The target is a BadM/Rrf2 family transcriptional regulator from Bacillales.

Target sequence: MKVSSKGEYALRALLVLGENHGKVISIQEISERTLVTVNYLEQILLKLKKLGYLESKRGTNGGYILKRNTSEINIGEVIRVLEGPLSPMGCASITKYKACQLEPTCQLKPLWSLVRDTIAYVLDQTTLEDLLENRLTFIKGDDLLGFKRTN

Starting minibinder: NIERLERRLAALRRRKRKLLKIMFRLFLLGYRLVFQGASDEAIEAVDEEHAAYNREKMIVNRNMGIVQRELRELRNQ

The two are predicted to dock like this:
């Protein structure tokens, strides 16, 4: 899986809007905070608006405002709608491998499938609110892996 | 008031963290069971337990959104 510049810039824009949820933020301010050009942001923000993540407001104090609650914006969903399907991720359930893709003679295929499925799982369980609060539970590690922090 | 809502939000965030920890352990257990060739019944039991926690997590996420909206409204008065 690869996140393009479009995916990263969209997440930066969503973070700015989420940090200011409830407020209309101009494209100029988003551009300054994300370090993404206004022209490129226009394309990204239009797509995010069409996908239902944000609204635009017209007028002299116009801009963009987040439409959905930050705790309900799923990062894996955002990446998929911007980058297209994560290939080939559609078969990765806990109970069901695609048996035809996991052959006994291919020792590397199970490894790459696990890596892809774990990445997808983490992204699918991460919300915009988790990023805004620095709550990447999977990364802090000691509660999930049994290690104590050494601080 | 604002303080009560902030405490509720913190409690919801703590519950979400616990749910995510349990769910990730179940995700890994499920994957391990499939790789080891465990019975379909054992694998389905893990999937069902993960799904039950996921439903609670989705409710927690929704409730966090409600509290955050209420906080925004009070802070804008």
């Amino acid at each position: 899986m690869k996140v393009s510049s479009k995916g990263e810039y969209a997440l930066r824009a969503l973070l700015v809007l989420g940090e200011n949820h409830g407020k209309v933020i101009s494209i100029q301010e988003i551009s300054e905070r994300t370090l993404v050009t206004v022209n490129y942001l226009e394309q990204i923000l239009l797509k995010l608006k069409k996908l239902g993540y944000l609204e635009s407001k017209r007028g002299t104090n116009g801009g963009y405002i987040l439409k959905r609650n930050t705790s309900e914006i799923n990062i894996g969903e955002v990446i998929r709608v911007l980058e297209g399907p994560l290939s080939p991720m559609g078969c990765a359930s806990i109970t069901k491998y695609k048996a035809c893709q996991l052959e006994p003679t291919c020792q590397l295929k199970p490894l790459w499938s696990l890596v892809r499925d774990t990445i997808a799982y983490v992204l699918d369980q991460t919300t915009l609110e988790d990023l805004l609060e620095n709550r990447l539970t999977f990364i802090k590690g000691d509660d999930l892996l049994g290690f104590k922090r050494t601080n | 008031n604002i303080e009560r809502l902030e405490r509720r939000l913190a409690a919801l965030r703590r519950r979400k963290r616990k749910l995510l920890k349990i769910m990730f352990r179940l995700f890994l257990l499920g994957y391990r069971l499939v790789f080891q060739g465990a019975s379909d019944e054992a694998i389905e039991a893990v999937d069902e337990e993960h799904a039950a926690y996921n439903r609670e997590k989705m409710i927690v996420n929704r409730n966090m959104g409600i509290v955050q909206r209420e906080l925004r409204e009070l802070r804008n008065q």

Every structure here is a computed model of binder and target together, and every outcome is a prediction drawn from those models, not a measurement.

Round 1: What happens if the binder's Tyr31 changes to Phe? This tyrosine, on the first helix, rests against the target's Leu114 and hydrogen bonds to its backbone.

Result: The change is predicted to be harmful, so the starting design remains the reference, the best design so far. The variant cannot be placed reliably on the target. Phenylalanine lacks only the hydroxyl, which suggests that the polar tip matters.

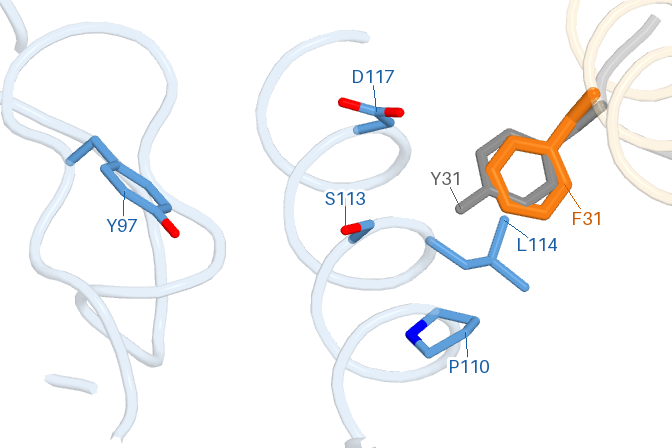
Tyr31 to Phe near target Ser113, Leu114 and Asp117, with the old side chain gray, the new one orange and target residues blue. Each close-up shows one of several predicted models, with close polar atoms joined by dashes; the text goes by what most predictions agree on, which may be fewer bonds.

Round 2: What about changing Phe27 to Arg and Gly30 to Ala together? On the binder's first helix, Phe27 lies against target Asp117, Thr118 and Tyr121, while Gly30 has no consistent partner.

Result: This pair is predicted to be harmful and is dropped. Its binding geometry is uncertain. Replacing an aromatic ring with a charge may spoil the packing, but either change could be responsible.

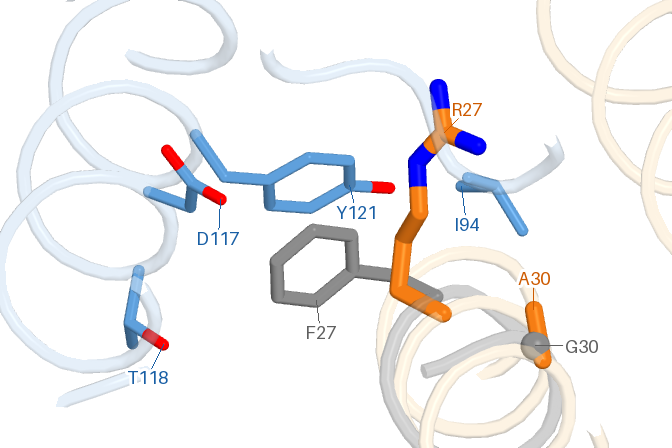
Phe27 to Arg and Gly30 to Ala, laid onto the reference's pose beside target Asp117, Thr118 and Tyr121.

Round 3: How does the binder respond to Arg25 to Gln? This first-helix arginine only grazes the target's Asp143.

Result: The swap is predicted to be harmless, with no gain, and the reference stays. So marginal a contact may be dispensable, though the model leaves the variant's position in doubt.

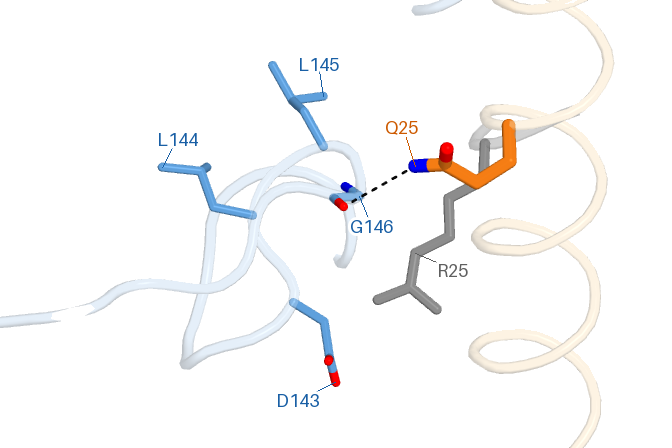
Arg25 to Gln beside target Asp143 and Leu144.

Round 4: What does Arg13 to Met do? From the binder's first helix, Arg13 forms salt bridges with target Glu129 and Glu133, but also leans on the target's similarly charged Arg135.

Result: Methionine is predicted to be harmful, and Arg13 stays. No dependable arrangement emerges. Losing the salt bridges probably outweighs any relief from repulsion.

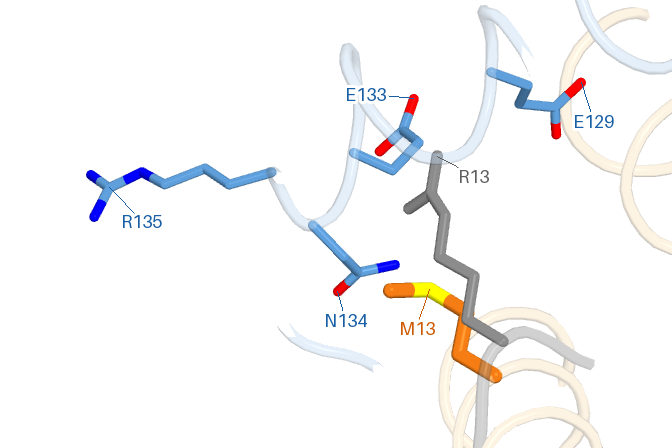
Arg13 to Met with target Glu129, Glu133 and Arg135.

Round 5: On the binder's second helix, what comes of Gln68 to Leu? The glutamine brushes target Thr70, Ser71 and Glu129.

Result: The effect is predicted to be neutral, and the change is not kept. Leucine settles against target Glu129, and binder Tyr31, Arg62 and Arg69 pick up target Ser113, Glu72 and Asn69, respectively. However, binder Arg13 loses its bridge to target Glu129 and its packing with Glu133, while binder Phe24 leaves target Phe138. The gains and losses may cancel.

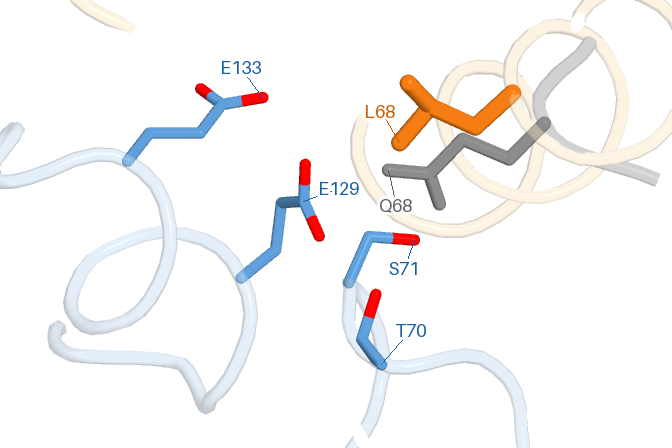
Gln68 to Leu near target Thr70, Ser71 and Glu129.

Round 6: What if the binder takes both Arg13 to Glu and Phe27 to Tyr? The arginine pairs with target Glu129 and Glu133, and the phenylalanine meets target Asp117, Thr118 and Tyr121.

Result: Predicted to be harmful, the combination is set aside, with no trustworthy picture of its contacts. A glutamate facing the target's glutamates is a plausible cause, although the tyrosine's share cannot be separated out.

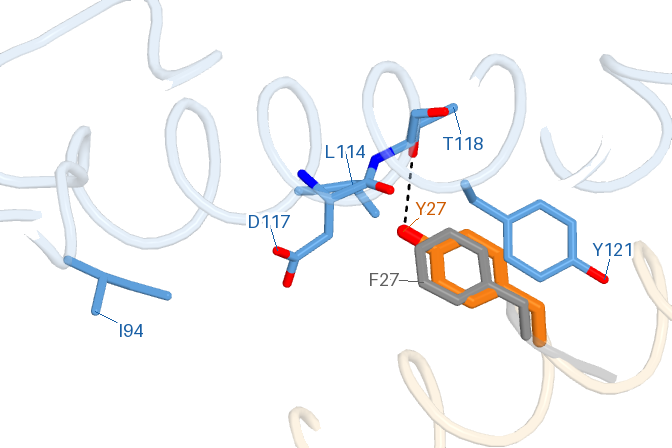
Phe27 to Tyr beside target Asp117, Thr118 and Tyr121.

Round 7: How does Arg13 to Asn fare? It puts a short, neutral amide where the binder's arginine reaches target Glu129 and Glu133.

Result: This too is predicted to be harmful, and the reference holds. The placement is again unclear, but with both a greasy and a polar substitute falling short, the site seems to favor a long, positive side chain.

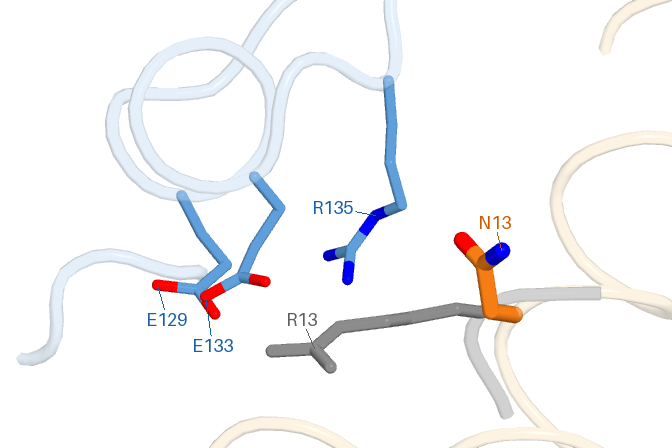
Arg13 to Asn with target Glu129, Glu133 and Arg135.

Round 8: What follows from Met64 to Ile? This methionine, on the binder's second helix, touches the target's Ser71.

Result: Isoleucine is predicted to be helpful, and this design becomes the reference. Ile64 keeps the contact with target Ser71 and adds Glu129. Nearby, binder Asn61 now nestles against that serine, and binder Arg62 forms a salt bridge with target Glu72. The stiffer, branched side chain may seat this stretch of helix more snugly.

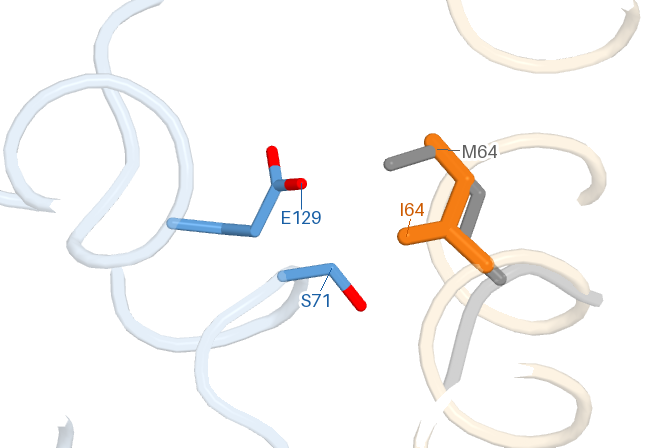
Met64 to Ile beside target Ser71 and Glu129.

Round 9: Next door, what does Gly65 to Asn do? The binder's glycine meets target Ser71 through a backbone hydrogen bond.

Result: The change is predicted to be very harmful and is discarded. The model finds no convincing fit. The helix probably passes so close to the target's loop that asparagine has no room.

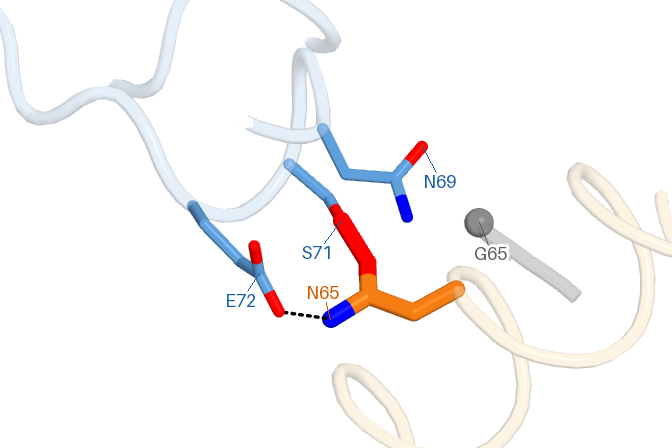
Gly65 to Asn near target Asn69, Ser71 and Glu72.

Round 10: And Lys16 to Tyr, on the binder's first helix? The lysine hydrogen bonds to target Thr127 and forms a salt bridge with target Asp130.

Result: Tyrosine is predicted to be strongly harmful, so Lys16 remains. The new contacts cannot be read with confidence, but a bulky, neutral ring would forfeit the charge pairing and might crowd the site.

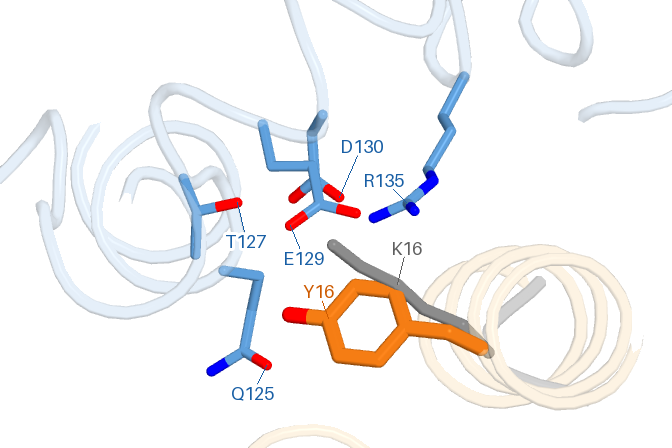
Lys16 to Tyr with target Thr127, Glu129 and Asp130.

Round 11: What is the effect of Asp47 to Ser? This aspartate, on the binder's second helix, makes no lasting contact with the target.

Result: Serine is predicted to be harmful and is not adopted. The variant's placement is unresolved, and the contacts do not explain the loss.

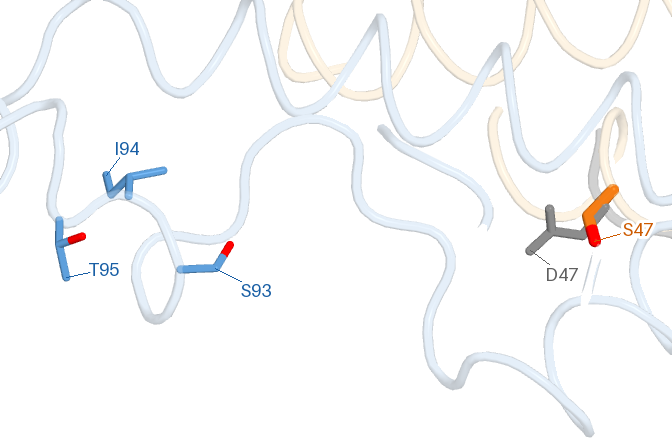
Asp47 to Ser, with target Ser93, Ile94 and Thr95.

Round 12: How about Asn61 to Pro? In the binder's second helix, Asn61 sits against target Ser71 and shares a backbone hydrogen bond with it.

Result: Proline here is predicted to be severely harmful, and the reference is unchanged. No reliable complex emerges. Proline lacks the backbone NH that a helix uses for hydrogen bonding, so it may distort the segment facing the target's loop.

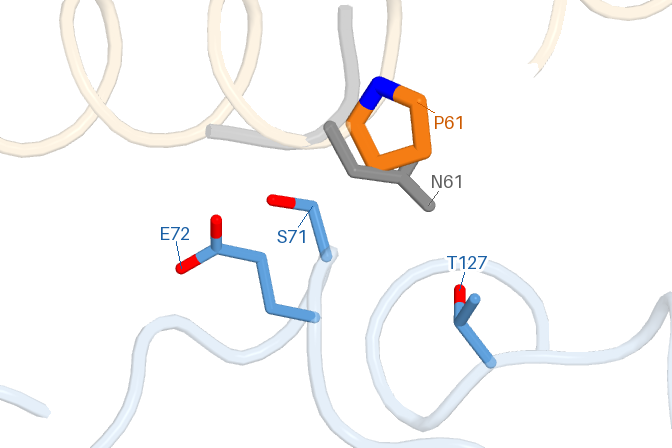
Asn61 to Pro beside target Ser71, Glu72 and Thr127.

Round 13: What do Arg17 to Asp and Lys21 to Pro do together in the binder's first helix? Arg17 touches target Thr137 and sits near the positive charge of target Arg135. In the current reference, Lys21 forms a salt bridge with target Asp143.

Result: The pair is predicted to be very helpful, and both changes enter the reference. Asp17 forms a salt bridge with target Arg135 and hydrogen bonds to target Thr137 while still touching it. Pro21 trades the lysine's bridge for close contact with target Thr137 and Phe138. Binder Arg13 also no longer holds its charge near that of Arg135. Turning repulsion into attraction is a likely contributor, as is the proline's compact fit, but neither change is tested alone.

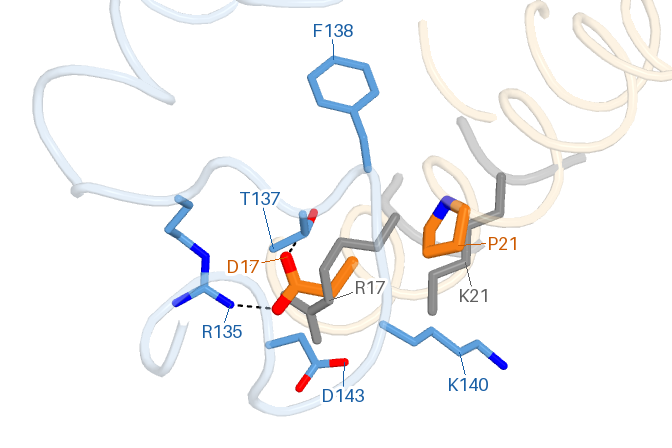
Arg17 to Asp and Lys21 to Pro with target Arg135, Thr137, Phe138 and Asp143.

Round 14: What happens with Tyr31 to Lys? The binder's tyrosine now lies along target Leu114 and Asp117, hydrogen bonding to Asp117 and to the target backbone at Ser113 and Leu114.

Result: Lysine is predicted to be helpful and is carried forward. It keeps the packing against target Leu114 and Asp117 and forms a salt bridge with the aspartate. Elsewhere, binder Lys57 gains a hydrogen bond to the backbone of target Gln125, and binder Gln68 gains one to target Thr70. Taken with the phenylalanine result, this suggests that the position suits a nonpolar stem with a tip that can donate hydrogen bonds, preferably a positive one.

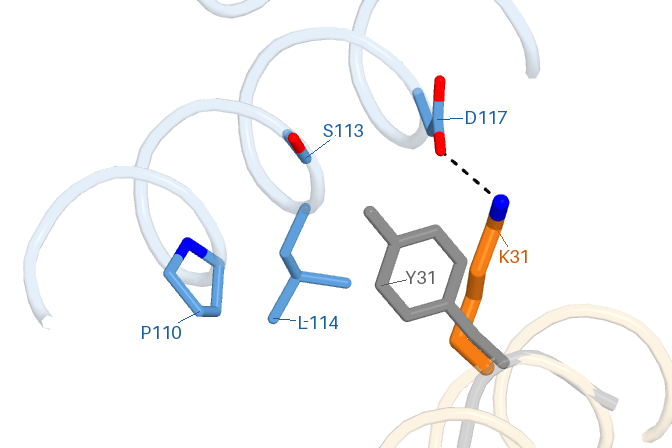
Tyr31 to Lys near target Ser113, Leu114 and Asp117.

Round 15: Where does Ala52 to Gly lead? This alanine, on the binder's second helix, has no regular partner on the target.

Result: The change is predicted to be harmless but brings no advantage, so alanine stays. Glycine does not engage the target either, which probably explains the indifference.

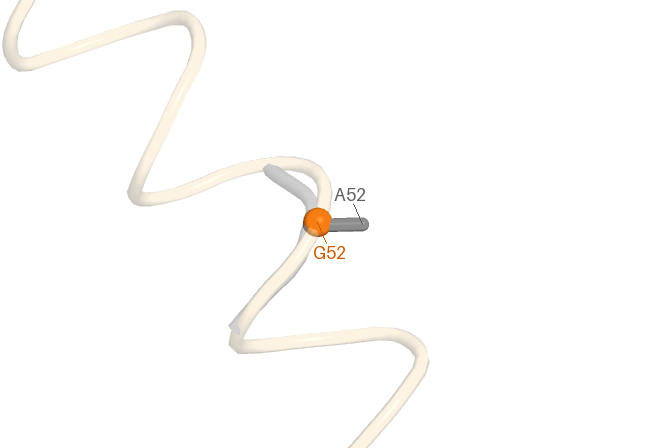
Ala52 to Gly, with no target residue near enough to draw.

Round 16: What does Phe27 to Gln do? The binder's ring spans target Asp117, Thr118 and Tyr121.

Result: Glutamine is predicted to be harmful, and Phe27 is retained. Of those target partners only Tyr121 remains, and binder Lys57 loses its hydrogen bond to the backbone of target Gln125. A broad, nonpolar ring appears to cover this part of the target helix better, which is consistent with the paired changes that put arginine or tyrosine here.

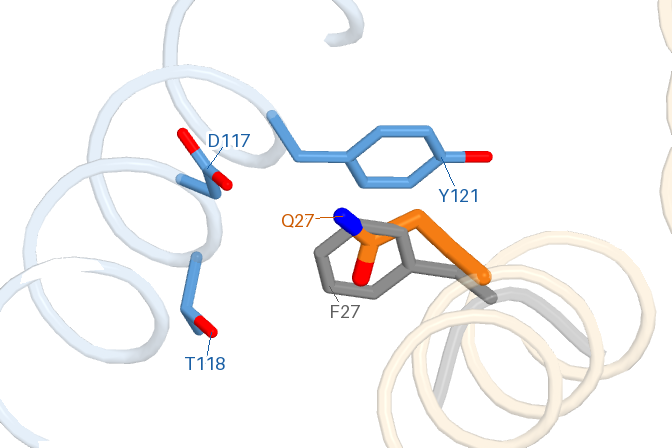
Phe27 to Gln beside target Asp117, Thr118 and Tyr121.

Round 17: How does Leu20 to Lys play out? This leucine, on the binder's first helix, rests against target Phe138.

Result: The exchange is predicted to be neutral, leaving the reference as it is. Lysine still touches target Phe138, and adds a salt bridge to target Asp130 and a hydrogen bond to the backbone of target Gln125. Meanwhile, binder Phe24 loses touch with target Thr118, and binder Arg25 comes near the similarly charged target Lys140. These costs may offset the new bonds.

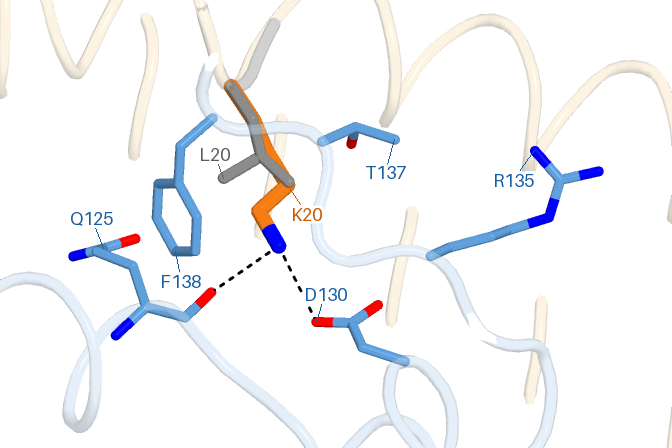
Leu20 to Lys with target Gln125, Asp130 and Phe138.

The best design overall is the one from round 14, which carries Arg17 to Asp, Lys21 to Pro, Tyr31 to Lys and Met64 to Ile. Together these changes are predicted to be a large improvement over the start, and the interface is modeled with confidence.

Final sequence: NIERLERRLAALRRRKDKLLPIMFRLFLLGKRLVFQGASDEAIEAVDEEHAAYNREKMIVNRNIGIVQRELRELRNQ

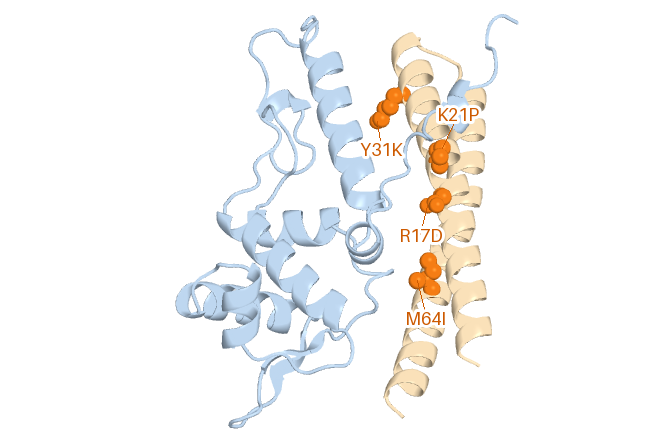
The whole final complex, with the target pale blue, the binder pale orange and the side chains that differ from the start as orange spheres.

So what does this target want from a binder? Early in the first helix, the predictions favor charges matched partner by partner. Long, positive side chains at binder positions 13 and 16 meet the target's acidic Glu129, Asp130 and Glu133. Right beside them, binder Asp17 answers target Arg135, while the compact Pro21 tucks against the target loop around Thr137 and Phe138, although these two changes are supported only as a pair.

Farther along, the models favor a nonpolar center. Binder Leu20 meets target Phe138, though lysine is tolerated in its place, and the rings of binder Phe24 and Phe27 cover target Thr118 and Tyr121. At binder position 31, lysine does best of the residues tried, lying along target Leu114 and pairing with Asp117. On the second helix, the preference is for a close fit around target Ser71, with Asn61, a branched Ile64 and a tiny Gly65 on the binder side.

The predictions argue against removing the positive charge at binder position 13 or 16, exchanging the ring at 27 for a polar chain, or leaving 31 without a polar tip. They also disfavor proline at 61, a side chain as large as asparagine at 65 and, for unclear reasons, serine at 47. The changes tried at 25, 52 and 68, where contact is light or absent, make little predicted difference.